Side-chain changes in an antibody Fv against a bacterial nucleotidyltransferase family protein

The target, a nucleotidyltransferase family protein from Alphaproteobacteria: MSAPVDIRPQDLHAVWGVLSAALPKDAQVFVFGSRAKGNAKRASDLDLAVDLGRALSRAERILLAEGFEASDLPYRVDVVDLWDVSESFAAIIEGDKVALAKVEVSG

The starting Fv: VH: QVQLKQSGPGLVQPSQSLSITCTVSGFSLTGSKIHWVRQSPGKGLEWLGLIFSITNTYYSPAFISRLSISEDNSKSQVFFKMNSLQADDTAIYFCARSSSETGPHGMAYWGQGTSVTVSS VL: DIVMTQSQKFMSTTVGDRVSITCKASQNVEEFLAWYQQKPGQSPKLLIYSASNRHTGVPDRFTGSGSGTDFTLTISNMQSEDLADYFCQQIGSSPPFTFGGGTKLEIK

Predicted complex (target, then binder):
Amino acid sequence: MSAPVDIRPQDLHAVWGVLSAALPKDAQVFVFGSRAKGNAKRASDLDLAVDLGRALSRAERILLAEGFEASDLPYRVDVVDLWDVSESFAAIIEGDKVALAKVEVSG
Amino acid sequence: QVQLKQSGPGLVQPSQSLSITCTVSGFSLTGSKIHWVRQSPGKGLEWLGLIFSITNTYYSPAFISRLSISEDNSKSQVFFKMNSLQADDTAIYFCARSSSETGPHGMAYWGQGTSVTVSS
Amino acid sequence: DIVMTQSQKFMSTTVGDRVSITCKASQNVEEFLAWYQQKPGQSPKLLIYSASNRHTGVPDRFTGSGSGTDFTLTISNMQSEDLADYFCQQIGSSPPFTFGGGTKLEIK
């Protein structure tokens, strides 16, 4: 119960395992949607928004999709590229986003 | 209609600071990316940076040590400040915005430009 | 930085001609390529985004093509109002979002 985000600690480790394999070290990652607002159901998707100051590359998109598909997470993880969203959707994300809590990912 | 209107000085002394205000209308700054670009005869068009208020401000490495971009959403204004101007900073400075149609893939709306001369 | 190269600085043309302006990126930028038109004393005007999509209001005689490193802007049936400078920009692939050096179209 460490963060305002509704995500289990073991799930958080798995999520960062995928993110760190696909994305640069300094990527900014946020949670939005029901898990950020505290009204998620047990099987609700985890909605993530990433910002790299550029578009996700095709390789990065593939690594994220394949990484989450192969993960043991009990729900779907949807990753949104903040570079490539509509301005209206970006404004909605701003209204409910919470930084994804970082974990120490030790090899 | 979407508009970006620029203000700021036209003549700057060497080593002084440049401040330009880009006042926007017809859209919300929240969720928008506002780019800054300059144009000079010697260097052509140069991308300087952008502000994307929901995450961060991003700068060209060549300018990061002396450039700051900020905004005041309540006034619909974006502020450009560059320090330590030299003669080769003489250029026309633009603010520019992507649109809902293009998303991040192009800058559809441009300010009128601010012509800046740095006397040597 | 990604270097964007427009090898032709000037191109002479006549009304009715087909003109092709090239742009080469120093590394793969996928489809993250925009084209701009600029007339003297004016701000740049977006013509093409995502390599091949015409911006709303741009005449259909303007066509963008290419991906990766090699891109082309083609103007079919050249009109006198198309005399301008043309710039490519990689935008979205890697900051700084660099521009080509430009191509000026002139009347022959």
């Amino acid at each position: 119960m460490s963060a305002p985000v509704d995500i289990r600690p073991q799930d958080l480790h798995a999520v960062w395992g995928v993110l760190s394999a696909a994305l640069p070290k300094d990527a900014q990652v946020f949670v939005f949607g029901s898990r950020a607002k505290g009204n998620a159901k047990r099987a609700s998707d985890l909605d993530l928004a990433v910002d790299l100051g550029r578009a996700l590359s095709r390789a990065e998109r593939i690594l994220l999709a394949e990484g989450f598909e192969a993960s043991d997470l009990p729900y779907r993880v949807d990753v949104v590229d903040l570079w490539d969203v509509s301005e209206s959707f970006a404004a909605i994300i701003e209204g409910d986003k919470v930084a994804l809590a970082k974990v120490e990912v030790s090899g | 209609q979407v508009q970006l209107k620029q203000s700021g000085p036209g003549l700057v002394q060497p080593s002084q600071s440049l401040s330009i205000t880009c006042t926007v209308s017809g859209f919300s700054l929240t969720g928008s990316k506002i780019h800054w670009v300059r144009q000079s005869p010697g260097k052509g068009l140069e991308w300087l940076g952008l502000i994307f208020s929901i995450t961060n401000t991003y700068y060209s490495p060549a300018f990061i040590s002396r450039l700051s971009i900020s905004e005041d959403n309540s006034k619909s204004q974006v502020f450009f400040k560059m320090n330590s101007l030299q003669a080769d900073d003489t250029a026309i400075y633009f603010c520019a915005r992507s649109s809902s149609e293009t998303g991040p893939h192009g800058m559809a709306y441009w300010g009128q430009g601010t012509s800046v001369t740095v006397s040597s | 930085d990604i270097v964007m190269t427009q090898s032709q600085k000037f191109m002479s043309t006549t009304v009715g001609d087909r003109v092709s302006i090239t742009c080469k990126a120093s590394q793969n930028v996928e489809e993250f390529l925009a084209w701009y038109q600029q007339k003297p004393g004016q701000s740049p005007k977006l013509l093409i985004y995502s390599a091949s999509n015409r911006h709303t209001g741009v005449p259909d005689r303007f066509t963008g093509s290419g991906s990766g490193t090699d891109f082309t802007l083609t103007i079919s049936n050249m009109q006198s109002e198309d005399l301008a400078d043309y710039f490519c920009q990689q935008i979205g692939s890697s900051p700084p979002f660099t521009f080509g050096g430009g191509t000026k179209l002139e009347i022959k």

The site includes a strand and loop from Asp51 to Ser57, with Gln28, Phe30 and Arg58 nearby, and a largely helical stretch from Leu82 to Lys97. Binder residues carry HC or LC for the heavy or light chain, and unprefixed residues are the target's. Numbering is sequential along each chain.

Every structure and effect described here comes from computation, not measurement. Each mutant is made from and compared with the template, the best design so far.

Problem. HC Gly31 in CDR-H1 grazes Glu87, Ala90 and Ala91, and LC Ser93 in CDR-L3 grazes Arg54. Does HC G31L + LC S93E improve complementarity?

Solution. No, predicted binding worsens greatly. The complex cannot be modelled reliably, so contacts offer no explanation.

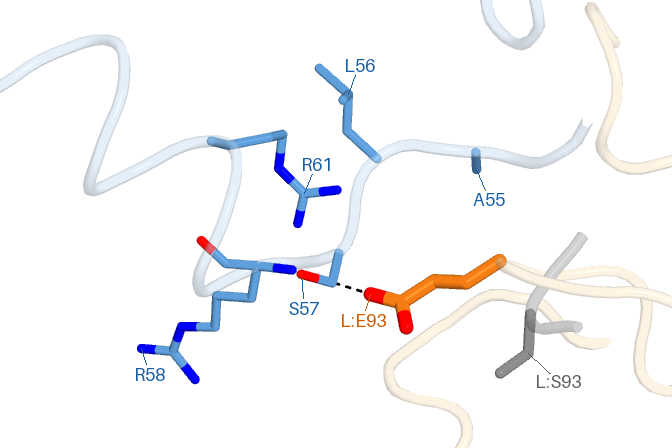
LC S93E with target Ala55 to Arg58, showing the old side chain in gray, the new in orange and the target in blue. In every panel, a dashed line is a polar contact in that particular model; only those that persist from model to model count as bonds in the text.

Problem. HC Ser32 in CDR-H1 hydrogen-bonds to Glu87, HC Ser98 in CDR-H3 brushes it, and LC Ser93 brushes Arg54. Does HC S32T + HC S98G + LC S93Q loosen the binder's hold?

Solution. Yes, the predicted hold is reduced. HC Thr32 meets Glu87 without the hydrogen bond. LC Gln93 bonds to the Leu56 backbone, but bonds to the Trp83 and Arg58 backbones disappear, perhaps outweighing that gain.

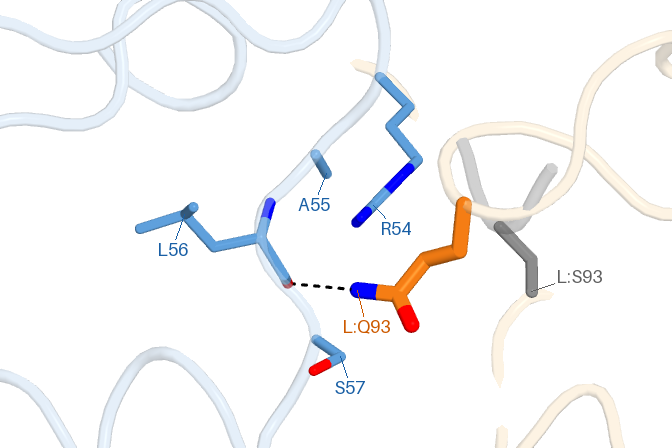
LC S93Q with target Arg54 to Ser57.

Problem. In CDR-H2, HC Thr55 lies against Phe30 and hydrogen-bonds to Asp51. HC Ser53 nearby and HC Thr102 in CDR-H3 make no lasting contact. Does HC S53T + HC T55S + HC T102S undermine what the template does well?

Solution. No, it is predicted to build on it, and becomes the template. HC Ser55 keeps the Asp51 bond but leaves Phe30, while HC Phe52 and HC Tyr58 settle against Asp51. That closer fit may help, though no single change can be credited.

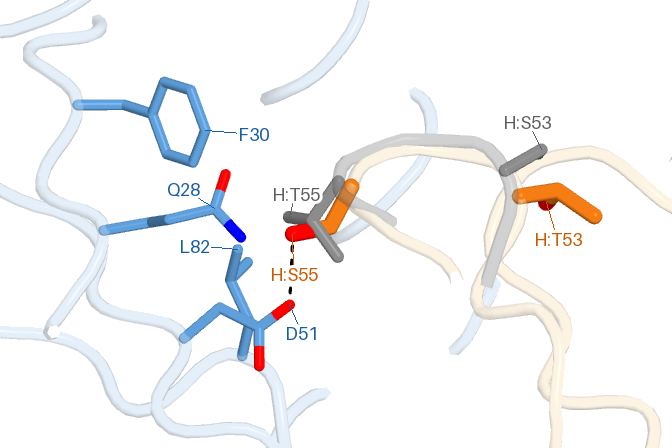
HC T55S + HC S53T with target Phe30, Asp51 and Leu82.

Problem. HC Asn56 in CDR-H2 rests on Gln28, and LC Pro95 in CDR-L3 on Arg54. Does HC N56S + LC P95R improve binding, or is it a liability?

Solution. It improves predicted binding, and both changes are kept. HC Ser56 makes only faint contact, while LC Arg95 hydrogen-bonds to the backbone of Leu52 and Gly53. Arginine's long reach and multiple donors probably suit this loop's carbonyls.

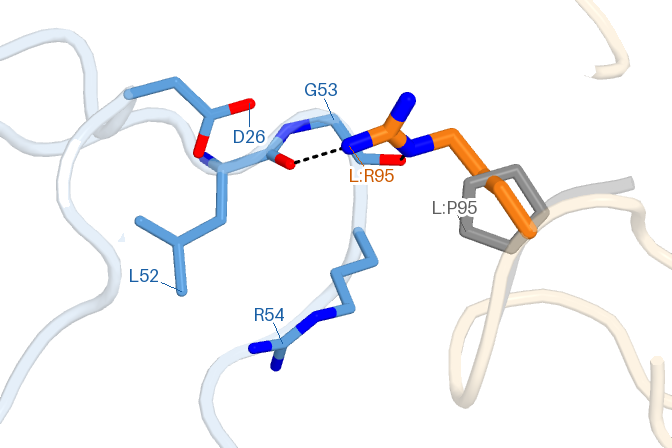
LC P95R with target Leu52, Gly53 and Arg54.

Problem. In CDR-H2, HC Leu50 touches Trp83, and HC Tyr58 lies along Asp51 to Gly53, hydrogen-bonding to Asp51. How does HC L50Q + HC Y58F alter recognition?

Solution. Predicted recognition worsens sharply. HC Phe58 keeps the packing but lacks the hydroxyl for Asp51. HC Gln50 bonds to the Gly53 backbone but sets a polar amide against Trp83. Either change could be costly.

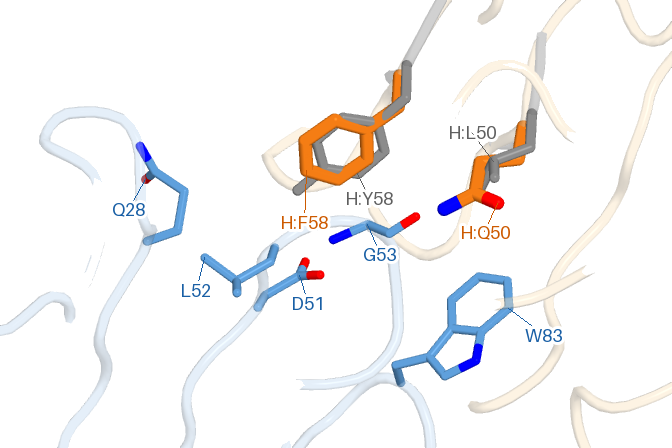
HC Y58F + HC L50Q with target Asp51, Gly53 and Trp83.

Problem. HC Ser55 hydrogen-bonds to Asp51, and HC Ser99 in CDR-H3 has no regular partner. Does HC S55T + HC S99R make the interface more complementary?

Solution. Yes, computed binding improves, giving a new template. The restored HC Thr55 regains Phe30. HC Arg99 only skims Glu87, but HC Ser100 gains a backbone bond to Glu87 and HC Ser102 meets Val85. Since serine at HC position 55 also featured in an improvement, the gain may owe something to CDR-H3 settling.

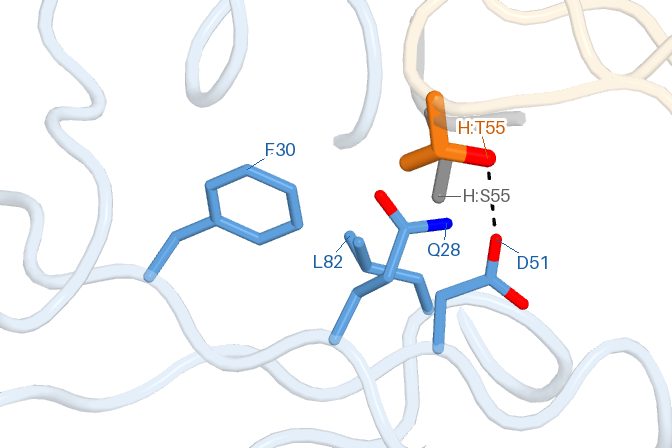
HC S55T with target Phe30, Asp51 and Leu82.

Problem. HC Tyr58 now hydrogen-bonds to Gln28 and Asp51, and HC Arg97 in CDR-H3 forms a salt bridge with Glu87. Does HC Y58H + HC R97N weaken the hold?

Solution. Yes, the modelled hold weakens. HC His58 retains only Gly53, and HC Asn97 loses touch with the target. Losing polar partners for both acidic residues is the likely cost.

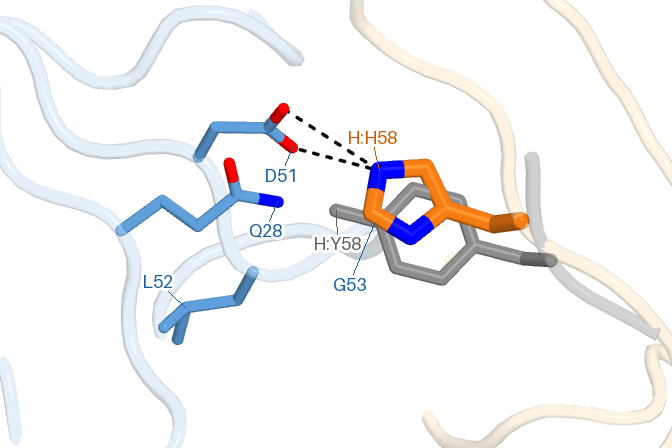
HC Y58H with target Gln28, Asp51 and Gly53.

Problem. HC Gly31 skims Glu87 and Ala90, HC Ile54 in CDR-H2 nestles among Leu82, Ala90 and Glu94, and LC Arg95 bonds to Leu52 and Gly53. Does HC G31I + HC I54G + LC R95T undercut the template's strengths?

Solution. Yes, predicted binding falls. HC Ile31 reaches Ala90, but HC Gly54 keeps only its backbone bond to Lys97, and LC Thr95 scarcely reaches Gly53. Both shortened residues probably leave gaps.

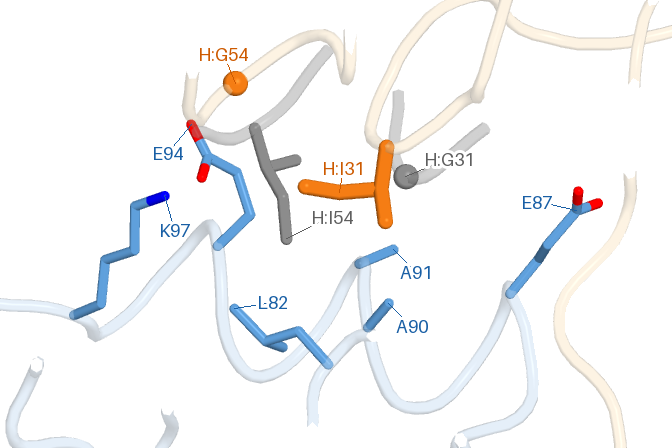
HC I54G + HC G31I with target Leu82, Ala90 and Glu94.

Problem. HC Gly31 lies near Glu87 and Ala90, HC Ser56 brushes Gln28, and HC Tyr58 bonds to Gln28 and Asp51. Is HC G31I + HC S56Y + HC Y58R an asset or a liability?

Solution. It is a large predicted liability. HC Ile31 contacts the helix and HC Tyr56 bonds to Asp51, but HC Arg58 keeps only Gln28, and HC Phe52 leaves Asp51 and Trp83. The added bulk may displace better contacts.

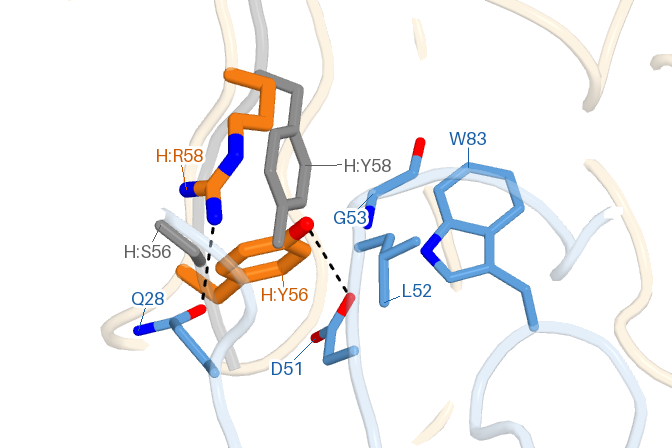
HC Y58R + HC S56Y with target Gln28, Asp51 and Trp83.

Problem. HC Ser32 now grazes Glu87. In CDR-H3, HC Ser102 rests on Val85 and HC Pro104 skims Asp84. What does HC S32N + HC S102E + HC P104E do to recognition?

Solution. Computed recognition worsens. HC Asn32 bonds to Glu87, HC Glu102 takes over a backbone bond to Asp84 from HC Gly103, and HC Glu104 finds no partner. Extra negative charge near Asp84 and Glu87 is plausibly unfavorable.

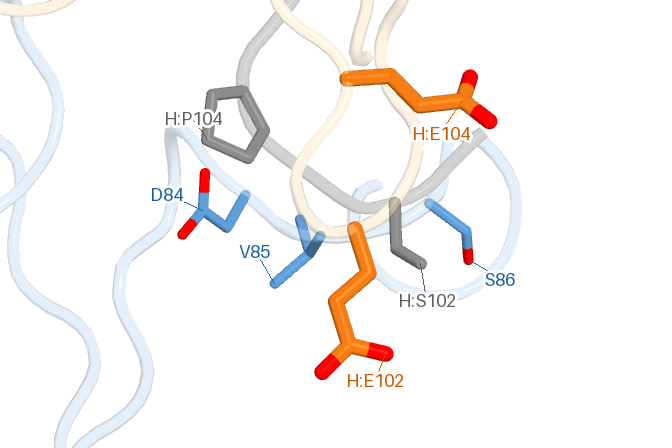
HC S102E + HC P104E with target Asp84, Val85 and Ser86.

Problem. HC Phe52 in CDR-H2 spans Asp51, Leu82 and Trp83. In CDR-H3, HC Ser100 holds Glu87 and HC Glu101 brushes Val85 and Ser86. Does HC F52V + HC S100G + HC E101D improve the fit?

Solution. No, predicted binding drops steeply. HC Gly100 keeps the backbone bond and HC Asp101 stays peripheral, but HC Val52 loses contact, and its neighbors release Phe30, Ala90 and Lys97. The ring probably helps seat CDR-H2.

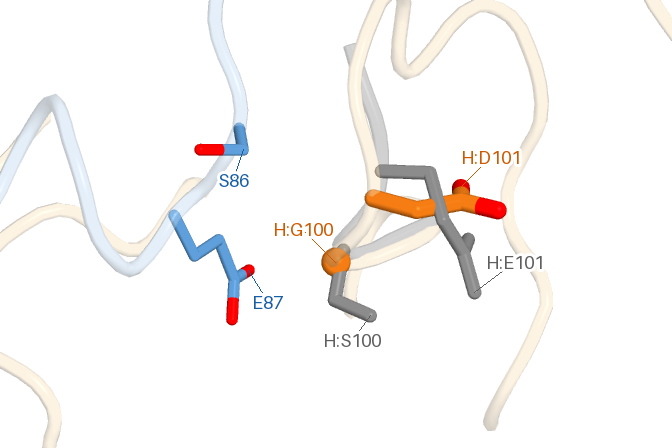
HC S100G + HC E101D with target Ser86 and Glu87.

Problem. HC Ile54 touches Leu82, Ala90, Glu94 and Lys97, while LC Arg95 bonds to Leu52 and Gly53. Does HC I54F + LC R95K reduce the binder's grip?

Solution. Yes, the expected grip is weaker. HC Phe54 touches only Glu94, suggesting that a ring fits poorly here. LC Lys95 keeps the Leu52 bond, loses that to Gly53, and brings its charge close to the likewise positive Arg54.

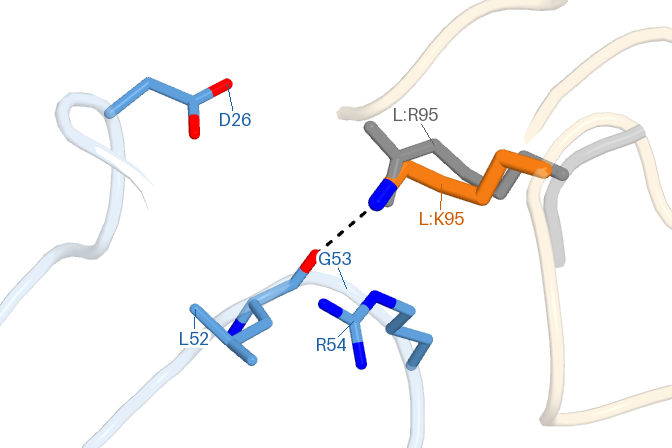
LC R95K with target Leu52, Gly53 and Arg54.

Problem. HC Ser28 in CDR-H1 grazes Glu87, and LC Arg95 holds the Leu52 and Gly53 backbone. Does HC S28R + LC R95W erode what the template achieves?

Solution. Yes, modelled binding declines. HC Arg28 has no stable contact, and LC Trp95 bonds to Gly53 but not Leu52. An indole apparently cannot bridge the backbone as arginine does.

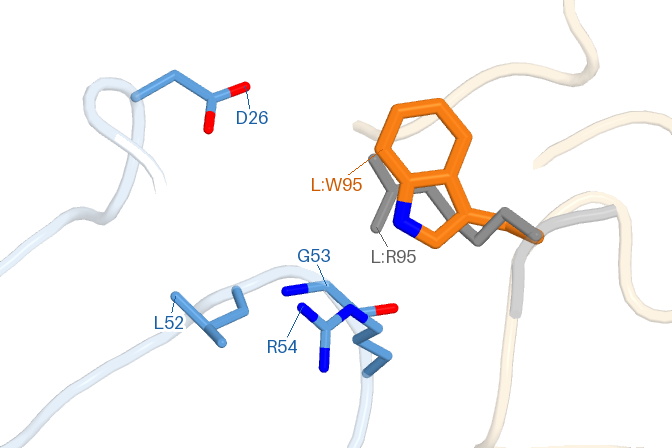
LC R95W with target Leu52, Gly53 and Arg54.

Problem. HC Phe52 covers Asp51, Leu82 and Trp83, HC Thr55 meets Phe30 and Asp51, and LC Arg95 bonds to Leu52 and Gly53. Does HC F52K + HC T55L + LC R95L help or hinder?

Solution. It greatly hinders predicted binding. HC Lys52 gains a salt bridge to Asp51 but leaves Leu82 and Trp83, HC Leu55 shifts to Glu94, and LC Leu95 touches Gly53 without bonding. The ion pair seems a poor trade for these losses.

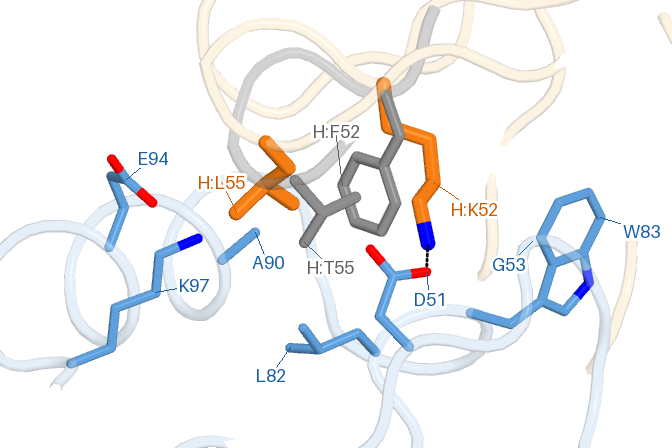
HC T55L + HC F52K with target Asp51, Leu82, Trp83 and Glu94.

Problem. HC Gly31 lightly contacts Glu87 and Ala90, and HC Ser102 rests on Val85. How does HC G31K + HC S102G affect recognition?

Solution. Predicted recognition is much poorer. HC Lys31 meets Ala91 in place of HC Thr30, HC Gly102 leaves Val85, and CDR-H2 loses contacts with Trp83 and Ala90. A side chain at HC position 31 may push the helix away.

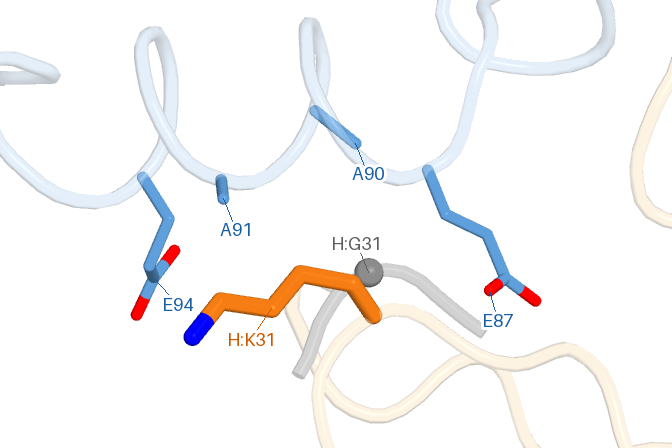
HC G31K with target Glu87, Ala90 and Ala91.

The best design is the template produced by HC S55T + HC S99R. It differs from the start by HC S53T + HC N56S + HC S99R + HC T102S + LC P95R, and is predicted to bind far better, with a confidently modelled interface.

Its sequence: VH: QVQLKQSGPGLVQPSQSLSITCTVSGFSLTGSKIHWVRQSPGKGLEWLGLIFTITSTYYSPAFISRLSISEDNSKSQVFFKMNSLQADDTAIYFCARSRSESGPHGMAYWGQGTSVTVSS VL: DIVMTQSQKFMSTTVGDRVSITCKASQNVEEFLAWYQQKPGQSPKLLIYSASNRHTGVPDRFTGSGSGTDFTLTISNMQSEDLADYFCQQIGSSRPFTFGGGTKLEIK

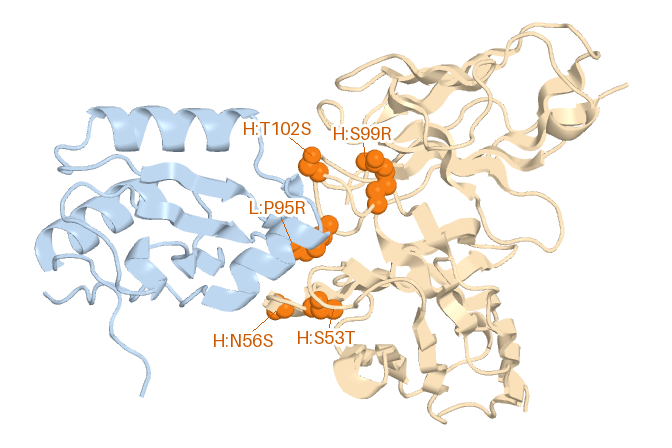
The final complex, with the target pale blue, the binder pale orange and side chains that differ from the start as orange spheres.

The predictions favor a CDR-H2 that combines nonpolar packing with hydroxyl groups. HC Leu50 and aromatic HC Phe52 cover Trp83, branched HC Ile54 fits against Leu82 and Ala90, and HC Tyr58 and a threonine or serine at HC position 55 bond to Asp51. They also favor LC Arg95 for the Leu52 and Gly53 backbone, HC Arg97 for Glu87, and a CDR-H3 lying along Asp84 to Glu87.

They disfavor bulk at HC position 31, added acids near Asp84 and Glu87, and trading established packing for an isolated polar bond. Because every mutant combines changes, these preferences for single positions remain inferences.